# Designing a minibinder for a GNAT family acetyltransferase

Our target is a GNAT family acetyltransferase from Actinomycetes: MSFDALVHDPALDPLSMLLVDDGTVVAALDILHKTVDHAGNTFRVGGLSTVVTRKELRGHGYGLRLVTAARAAMAELDLALFTCDRPLQPFYERAGFRVLPGTTLIGGTPDDPFPSDQPGFDKVTMAAFFSESARQTAGTFEHSRIALHPGPIDKLW

We start from this minibinder: MKIIKENGKKIAILDFLNIKGEDGDITLEEFLKLVKKYKGDPSKAIQYLIKKGWEPLNYKEFIKEDE

Co-folded model of the target and the binder:
Amino acid sequence: MSFDALVHDPALDPLSMLLVDDGTVVAALDILHKTVDHAGNTFRVGGLSTVVTRKELRGHGYGLRLVTAARAAMAELDLALFTCDRPLQPFYERAGFRVLPGTTLIGGTPDDPFPSDQPGFDKVTMAAFFSESARQTAGTFEHSRIALHPGPIDKLW
Amino acid sequence: MKIIKENGKKIAILDFLNIKGEDGDITLEEFLKLVKKYKGDPSKAIQYLIKKGWEPLNYKEFIKEDE
């Protein structure tokens, strides 16, 4: 693959979000967007990708502030849906996401799936439900295997 | 929040007035130069920050290995 290839498929409509403190970048992330078919409905879904902070600036709340703003930026969608390593669950809960118990996201492609529960992974699935239709069906997202790969997708966002 | 575009890619900028960082900081202007260096891809500029020691918070799947 070319070194000049884009990080994210343009069909995911990536939005890079920067937190700038007095002219200095202190945290950054990507928001990706796609539709997901689930439980007989089509949902507009946002996902967090590539969330980073300066290591020396940990404890200043920059990551939390940026992720909280990203959640607000996704609020016009039906829901946010992504995975994180298990130790990061409390961080994303402080930002207003909740864990989906027993739920796996399946990225990759139909012929080469990339599940979030593969051996060696210790991930949890995080979500926020924004639209009335998403809130009313939120329970169907628990204890589920949710495919992301119909259409463009990175491995897991 | 301010939205700008670089080569068709959207960048949202949240200003947060506080104490300026000390050493090893990257300014918004320097970040945007990195974006231009990476053919307008802000996500590549973010991955460069990981290589420079920034802490990823949704680890492993997004870190590319160097060749």
């Amino acid at each position: 693959m070319s070194f000049d290839a884009l990080v994210h498929d343009p069909a995911l409509d990536p939005l890079s979000m920067l937190l700038v403190d007095d002219g200095t970048v202190v945290a950054a992330l990507d928001i990706l967007h796609k539709t997901v078919d689930h439980a007989g409905n089509t949902f507009r879904v946002g996902g967090l990708s590539t969330v980073v902070t300066r290591k020396e600036l940990r404890g200043h709340g920059y990551g939390l502030r940026l992720v909280t703003a990203a959640r607000a930026a996704m609020a016009e969608l039906d829901l946010a849906l992504f995975t994180c390593d298990r130790p990061l669950q409390p961080f994303y809960e402080r930002a207003g996401f909740r864990v989906l118990p027993g739920t796996t996201l399946i990225g990759g492609t139909p012929d080469d799936p990339f599940p979030s529960d593969q051996p060696g992974f210790d991930k949890v699935t995080m979500a926020a439900f924004f639209s009335e239709s998403a809130r009313q069906t939120a329970g169907t997202f628990e204890h589920s295997r949710i495919a992301l790969h119909p259409g463009p997708i990175d491995k897991l966002w | 929040m301010k939205i700008i575009k670089e080569n068709g890619k959207k960048i949202a900028i949240l200003d947060f007035l506080n104490i300026k960082g000390e050493d090893g900081d990257i300014t918004l202007e320097e970040f945007l130069k990195l974006v231009k260096k990476y053919k307008g891809d802000p996500s590549k500029a973010i991955q460069y920050l990981i290589k420079k020691g920034w802490e990823p918070l949704n680890y492993k799947e997004f870190i590319k290995e160097d060749e």

Every structure and binding outcome here is a computational prediction, not a measured result.

## The second strand and its neighbours

We begin with Asp25Asn and Leu28Ile in the binder, and the variant ranks below the starting design. Asp25 forms a salt bridge with target Arg54, and Leu28 rests on target Val20. The variant cannot be placed reliably, so we cannot say which replacement matters.

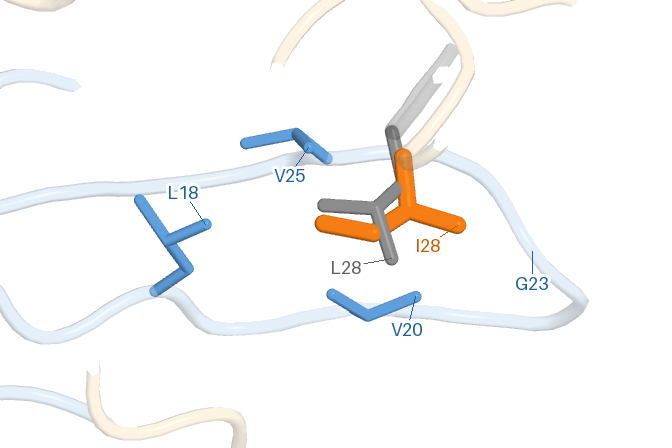
Leu28Ile beside target Val20 and Gly23, with the old side chain gray, the new one orange and target residues blue. Dashes in these pictures mark polar contacts in a single prediction; the discussion ignores those that don't recur across predictions.

Back on the starting design, Lys9Ala and Lys10Glu come out behind in the prediction. Lys9 lies against target Leu6, and Lys10 pairs with target Asp13. Glutamate might repel that aspartate, but the new binding geometry is uncertain.

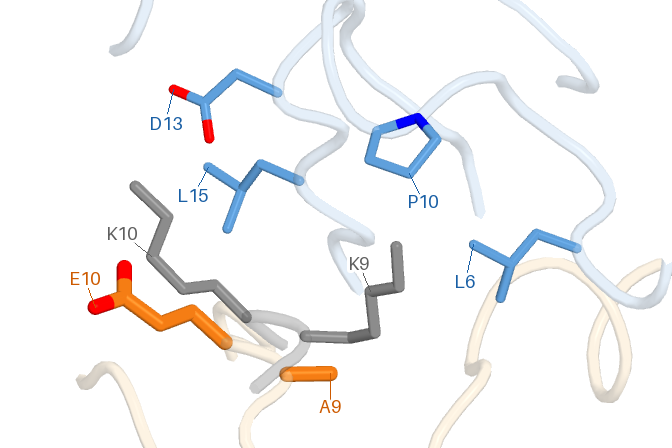
Lys9Ala and Lys10Glu near target Leu6 and Asp13.

Next come Phe16Ile and Trp54Phe, which rank higher and give us the best design so far. Ile16 keeps the old contacts with target Leu19, Val20, Tyr62 and Arg65, adding packing on Asp21 and a backbone hydrogen bond with Asp22. Its beta-branched side chain, a shape that suits strands, may help extend the pairing. Phe54 gives up target Ala27 but retains the tryptophan's other partners. Either replacement could be responsible, and we keep both.

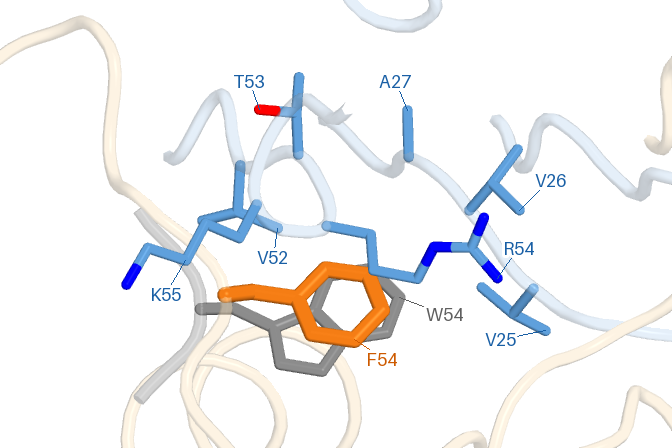
Trp54Phe among target Val25, Ala27, Val52 and Arg54.

With Ile16Val and Phe31Arg, predicted affinity is far lower, and no dependable complex emerges. Valine offers less surface to target Leu19 and Tyr62, while arginine brings a charge where Phe31 covers target Leu18 and Val25. Both plausibly erode hydrophobic packing.

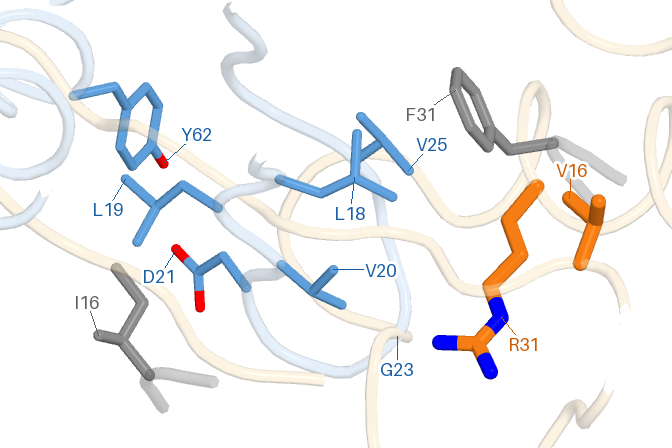
Ile16Val and Phe31Arg, laid onto the earlier design's pose, near target Leu18, Leu19 and Val25.

Now take Ile16Leu, Pro42Asp, Ile50Leu and Phe62Trp. Together they score far below the best design so far. The old residues touch target Leu19, Ser16, Val52 and Phe114, respectively. With scattered replacements and no trustworthy placement, the cause stays open.

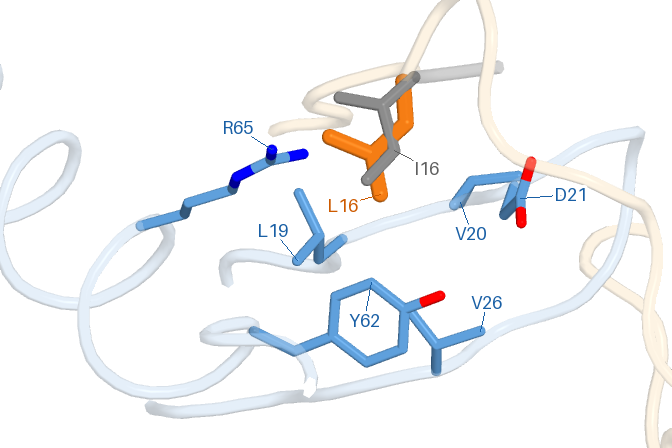
Ile16Leu beside target Leu19, Tyr62 and Arg65.

## The C-terminal tail

This round combines Ile19Arg, Tyr59Asn, Phe62Lys and Ile63Phe, and it is predicted to boost binding greatly. Asn59 keeps the hydrogen bonds to target Thr83 and trades the tyrosine's packing for a hydrogen bond to target Lys123. Lys62 leaves target Phe114 to hydrogen-bond with target Ser49 and the backbone of Trp157. Phe63 settles on target Thr50, where isoleucine had no lasting partner, and Arg19 exchanges target His60 for Leu57, despite nearing the target's positive Arg54. A better anchored tail is a reasonable inference, though no replacement is isolated. All four carry forward.

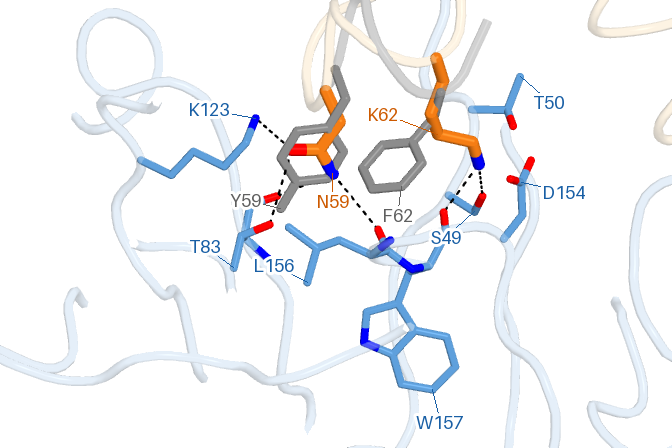
Tyr59Asn and Phe62Lys near target Ser49, Thr83, Lys123 and Trp157.

What about Thr27Ser, Asn59Tyr and Lys62Met? They rank far lower. Position 27 only grazes the target either way, but the tail shifts: Tyr59 meets target Pro87, and Met62 meets target Leu88 and Phe91. The hydrogen bonds of Asn59 and Lys62 disappear, suggesting that these polar side chains help position the tail.

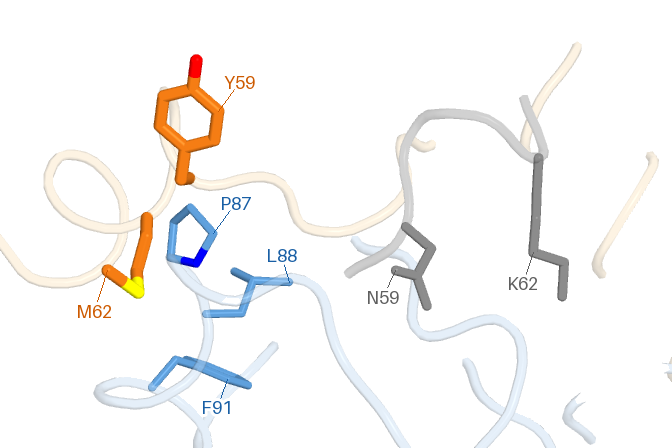
Asn59Tyr and Lys62Met near target Pro87, Leu88 and Phe91, with the old binder laid onto the new pose.

## The second helix and nearby contacts

Lys44Leu with Leu49Tyr comes out far behind in the prediction. Leu44 keeps target Val7 and adds Phe3, but Tyr49 loses even the leucine's light contacts, and binder Ile46 slips off target Leu29. Perhaps the bulky ring disturbs how the helix sits.

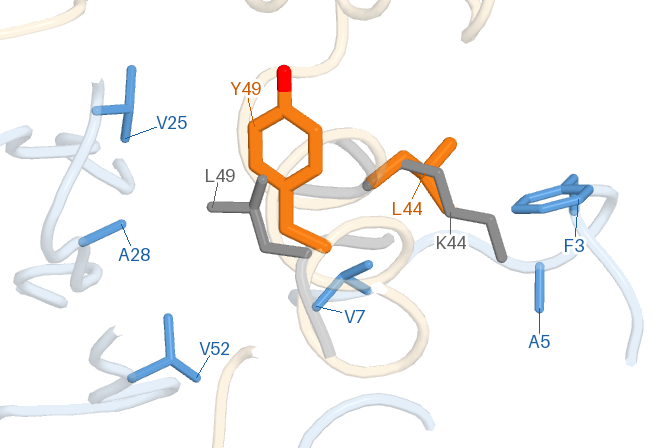
Lys44Leu and Leu49Tyr with target Phe3, Val7, Val25 and Val52.

Lys10Glu, Lys44Arg and Asn58Gln leave the ranking about level, so we do not keep them. Arg44 adds a hydrogen bond to the target backbone at Ala5, and Gln58 adds others at target Thr50 and Thr83. Glu10, however, loses its backbone pairing with target Ser16. Gains and losses may cancel.

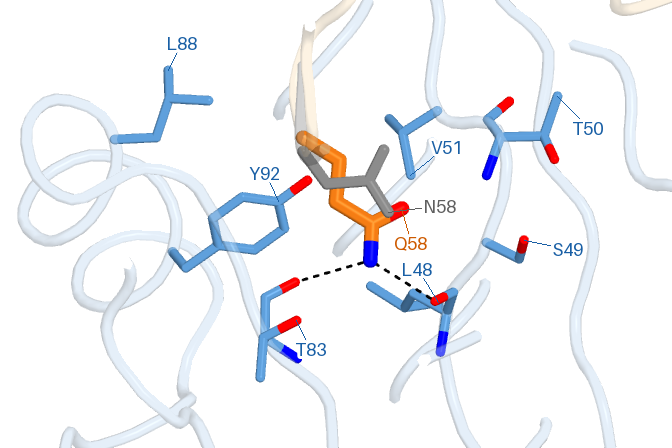
Asn58Gln among target Leu48, Thr50 and Thr83.

Then Ile26Val, Ser43Gln, Leu49Met and Ile50Leu are predicted to diminish binding sharply. Positions 26 and 50 keep their partners, and Met49 reaches target Val25. Gln43 trades serine's hydrogen bond with target Asp30 for one with Ser16, while binder Lys9 and Asp41 lose target Leu6. The longer glutamine may fit poorly, though it is not tested alone.

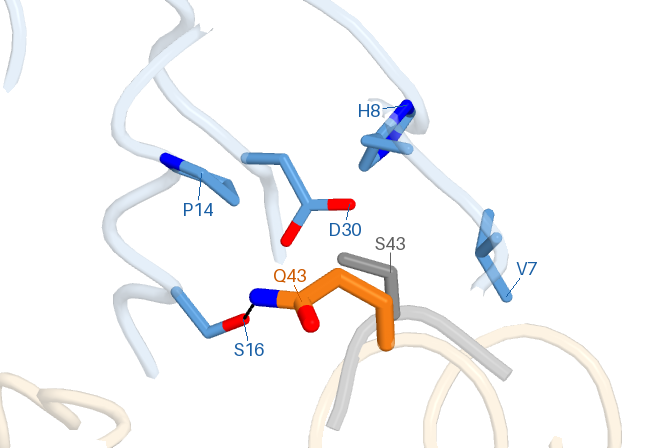
Ser43Gln near target Val7, Ser16 and Asp30.

Ile46Leu and Phe54Tyr score far below the best design so far. Both keep their packing partners, and Tyr54 even adds a hydrogen bond to the backbone of target Val25, so local contacts do not explain the drop. Elsewhere, binder Glu55 loses its salt bridge with target Arg58, which may contribute.

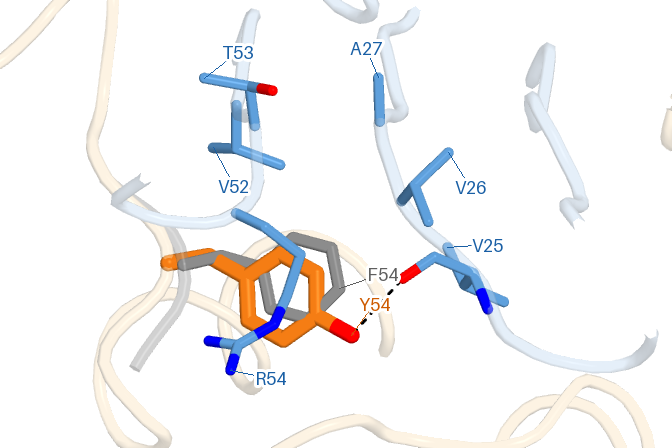
Phe54Tyr among target Val25, Val52 and Arg54.

## Along the paired strands and into the tail

With Lys9Arg and Glu61Met, predicted affinity is essentially unchanged, and neither is kept. Arg9 moves from target Leu6 to Pro14 and Ser16. Met61 loses the salt bridge with target Lys123 but also removes a negative charge near target Asp85, possibly an even trade.

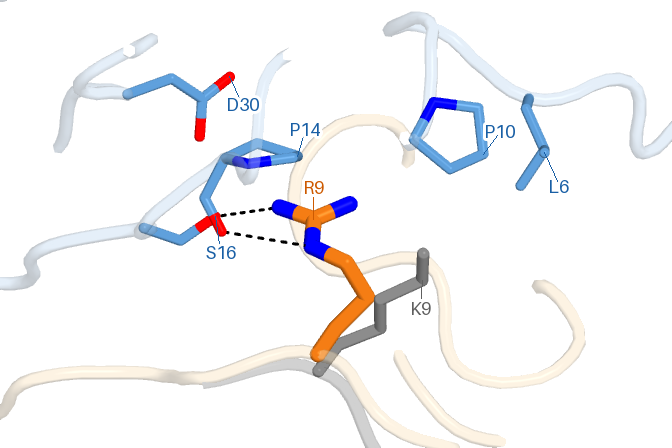
Lys9Arg beside target Leu6, Pro14 and Ser16.

Leu14Val, Leu17Lys and Asn58Ile come out ahead in the prediction, and we carry them forward. Val14 preserves the backbone pairing and packs against target Met17 as well as Leu19. Lys17 touches target Asp22, as leucine did. Ile58 gives up a hydrogen bond to the backbone of target Leu48 and gains packing on Leu48 and Phe82. That largely nonpolar patch plausibly suits isoleucine, though we cannot divide the credit.

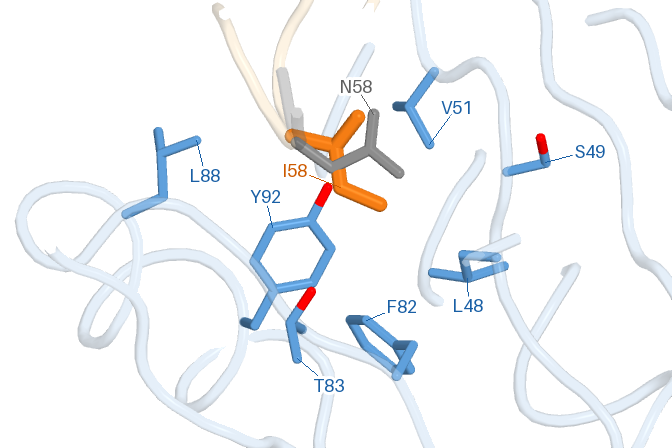
Asn58Ile among target Leu48, Val51 and Phe82.

On this design, Val14Leu and Pro56Val rank far lower. Leu14 loses target Met17. Position 56 only brushes the target either way, yet nearby binder Gly53 loses its backbone hydrogen bond with target Lys55. Proline's rigid ring may be holding this stretch in shape.

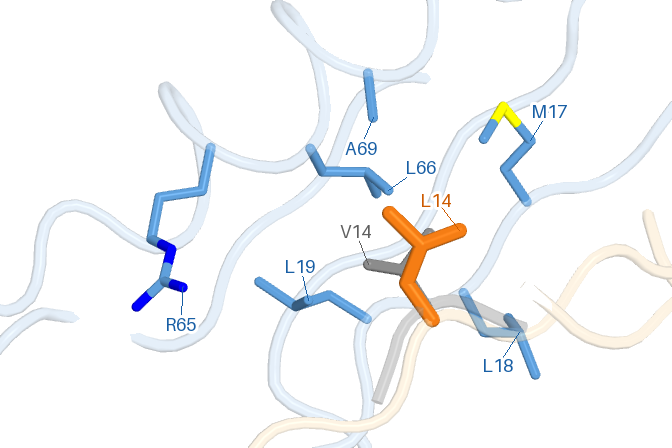
Val14Leu near target Met17 and Leu19.

Now Val14Thr and Phe31Leu: they score about level and are set aside. Leu31 covers target Leu18 and Val25, as phenylalanine does. Thr14 keeps the backbone pairing but loses target Met17, so that contact alone seems unlikely to explain the previous round. Threonine shares valine's beta-branching, which may matter more.

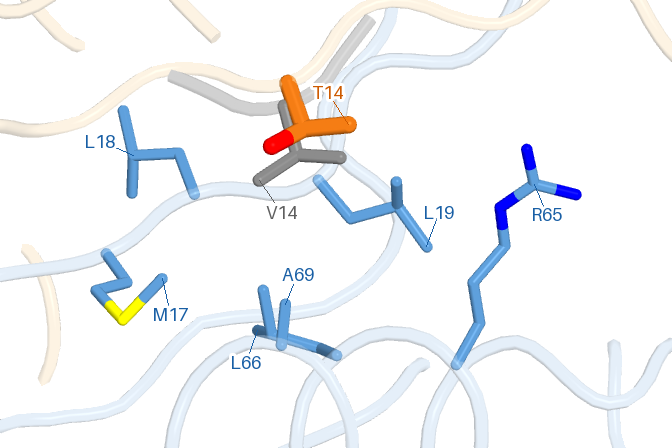
Val14Thr near target Met17, Leu18 and Leu19.

Lys9Arg, Lys39Gly and Gln47Thr make little difference to predicted binding, and the best design so far stands. Arg9 again swaps target Leu6 for Pro14 and Ser16, Gly39 sheds marginal contacts, and Thr47 only skims target Val7, where glutamine packed. These positions appear tolerant.

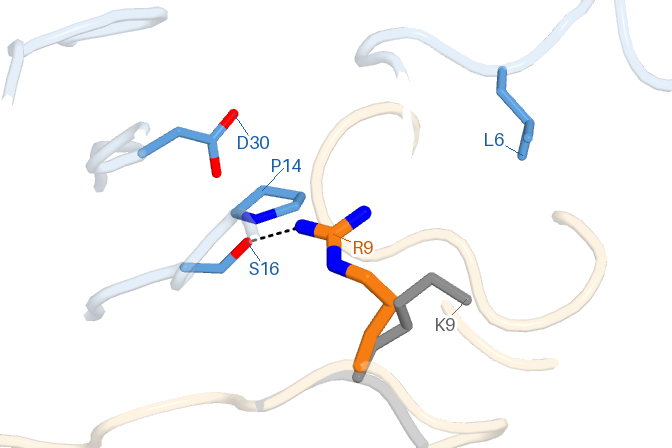
Lys9Arg with target Leu6, Pro14 and Ser16.

Val14Leu, Lys39Gly and Pro56Val come out far behind in the prediction. Again Leu14 loses target Met17, and binder Gly53 loses its bond with target Lys55. Since the drop also occurs without Lys39Gly, suspicion falls on the other two replacements, which we cannot separate.

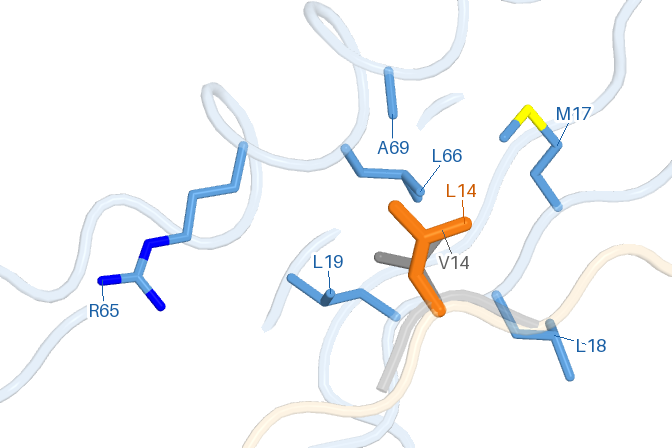
Val14Leu with target Met17, Leu19 and Leu66.

## The interface as a whole

The best design overall comes from the round with Leu14Val, Leu17Lys and Asn58Ile. It also carries Phe16Ile, Ile19Arg, Trp54Phe, Tyr59Asn, Phe62Lys and Ile63Phe, and it ranks far above the start, with a confidently predicted interface.

Its sequence is: MKIIKENGKKIAIVDIKNRKGEDGDITLEEFLKLVKKYKGDPSKAIQYLIKKGFEPLINKEKFKEDE

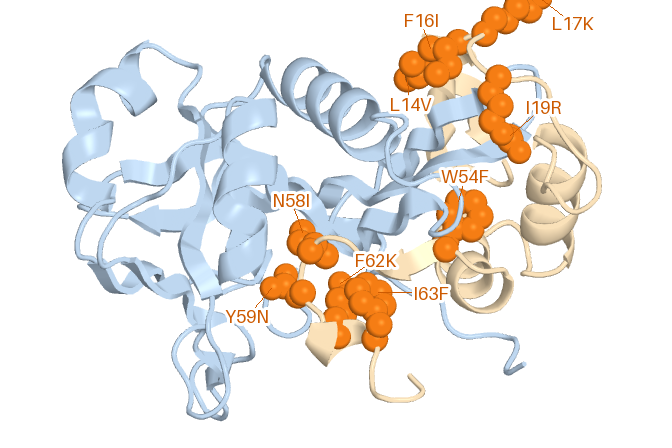
The whole final complex, with the target pale blue, the binder pale orange and side chains that differ from the start as orange spheres.

So what does this target want, bearing in mind that our replacements come in groups? The predictions favor backbone pairing along two stretches: binder residues 10 to 16 against target Ser16 to Asp22, and binder residues 53 to 57 against target Val51 to Lys55. On the binder, they favor beta-branched side chains at 14 and 16, phenylalanine at 54 and proline at 56. Hydrophobic residues at 31, 46 and 58 cover nonpolar target patches, while the small, polar Ser43 reaches target Asp30. In the tail, the predictions favor hydrogen-bonding Asn59 and Lys62 beside Phe63.

The predictions argue against charge at binder position 31, larger side chains at 43 or 49, and more hydrophobic residues at 59 and 62. Even seemingly modest pairs, such as Ile46Leu with Phe54Tyr or Val14Leu with Pro56Val, can cost much predicted affinity.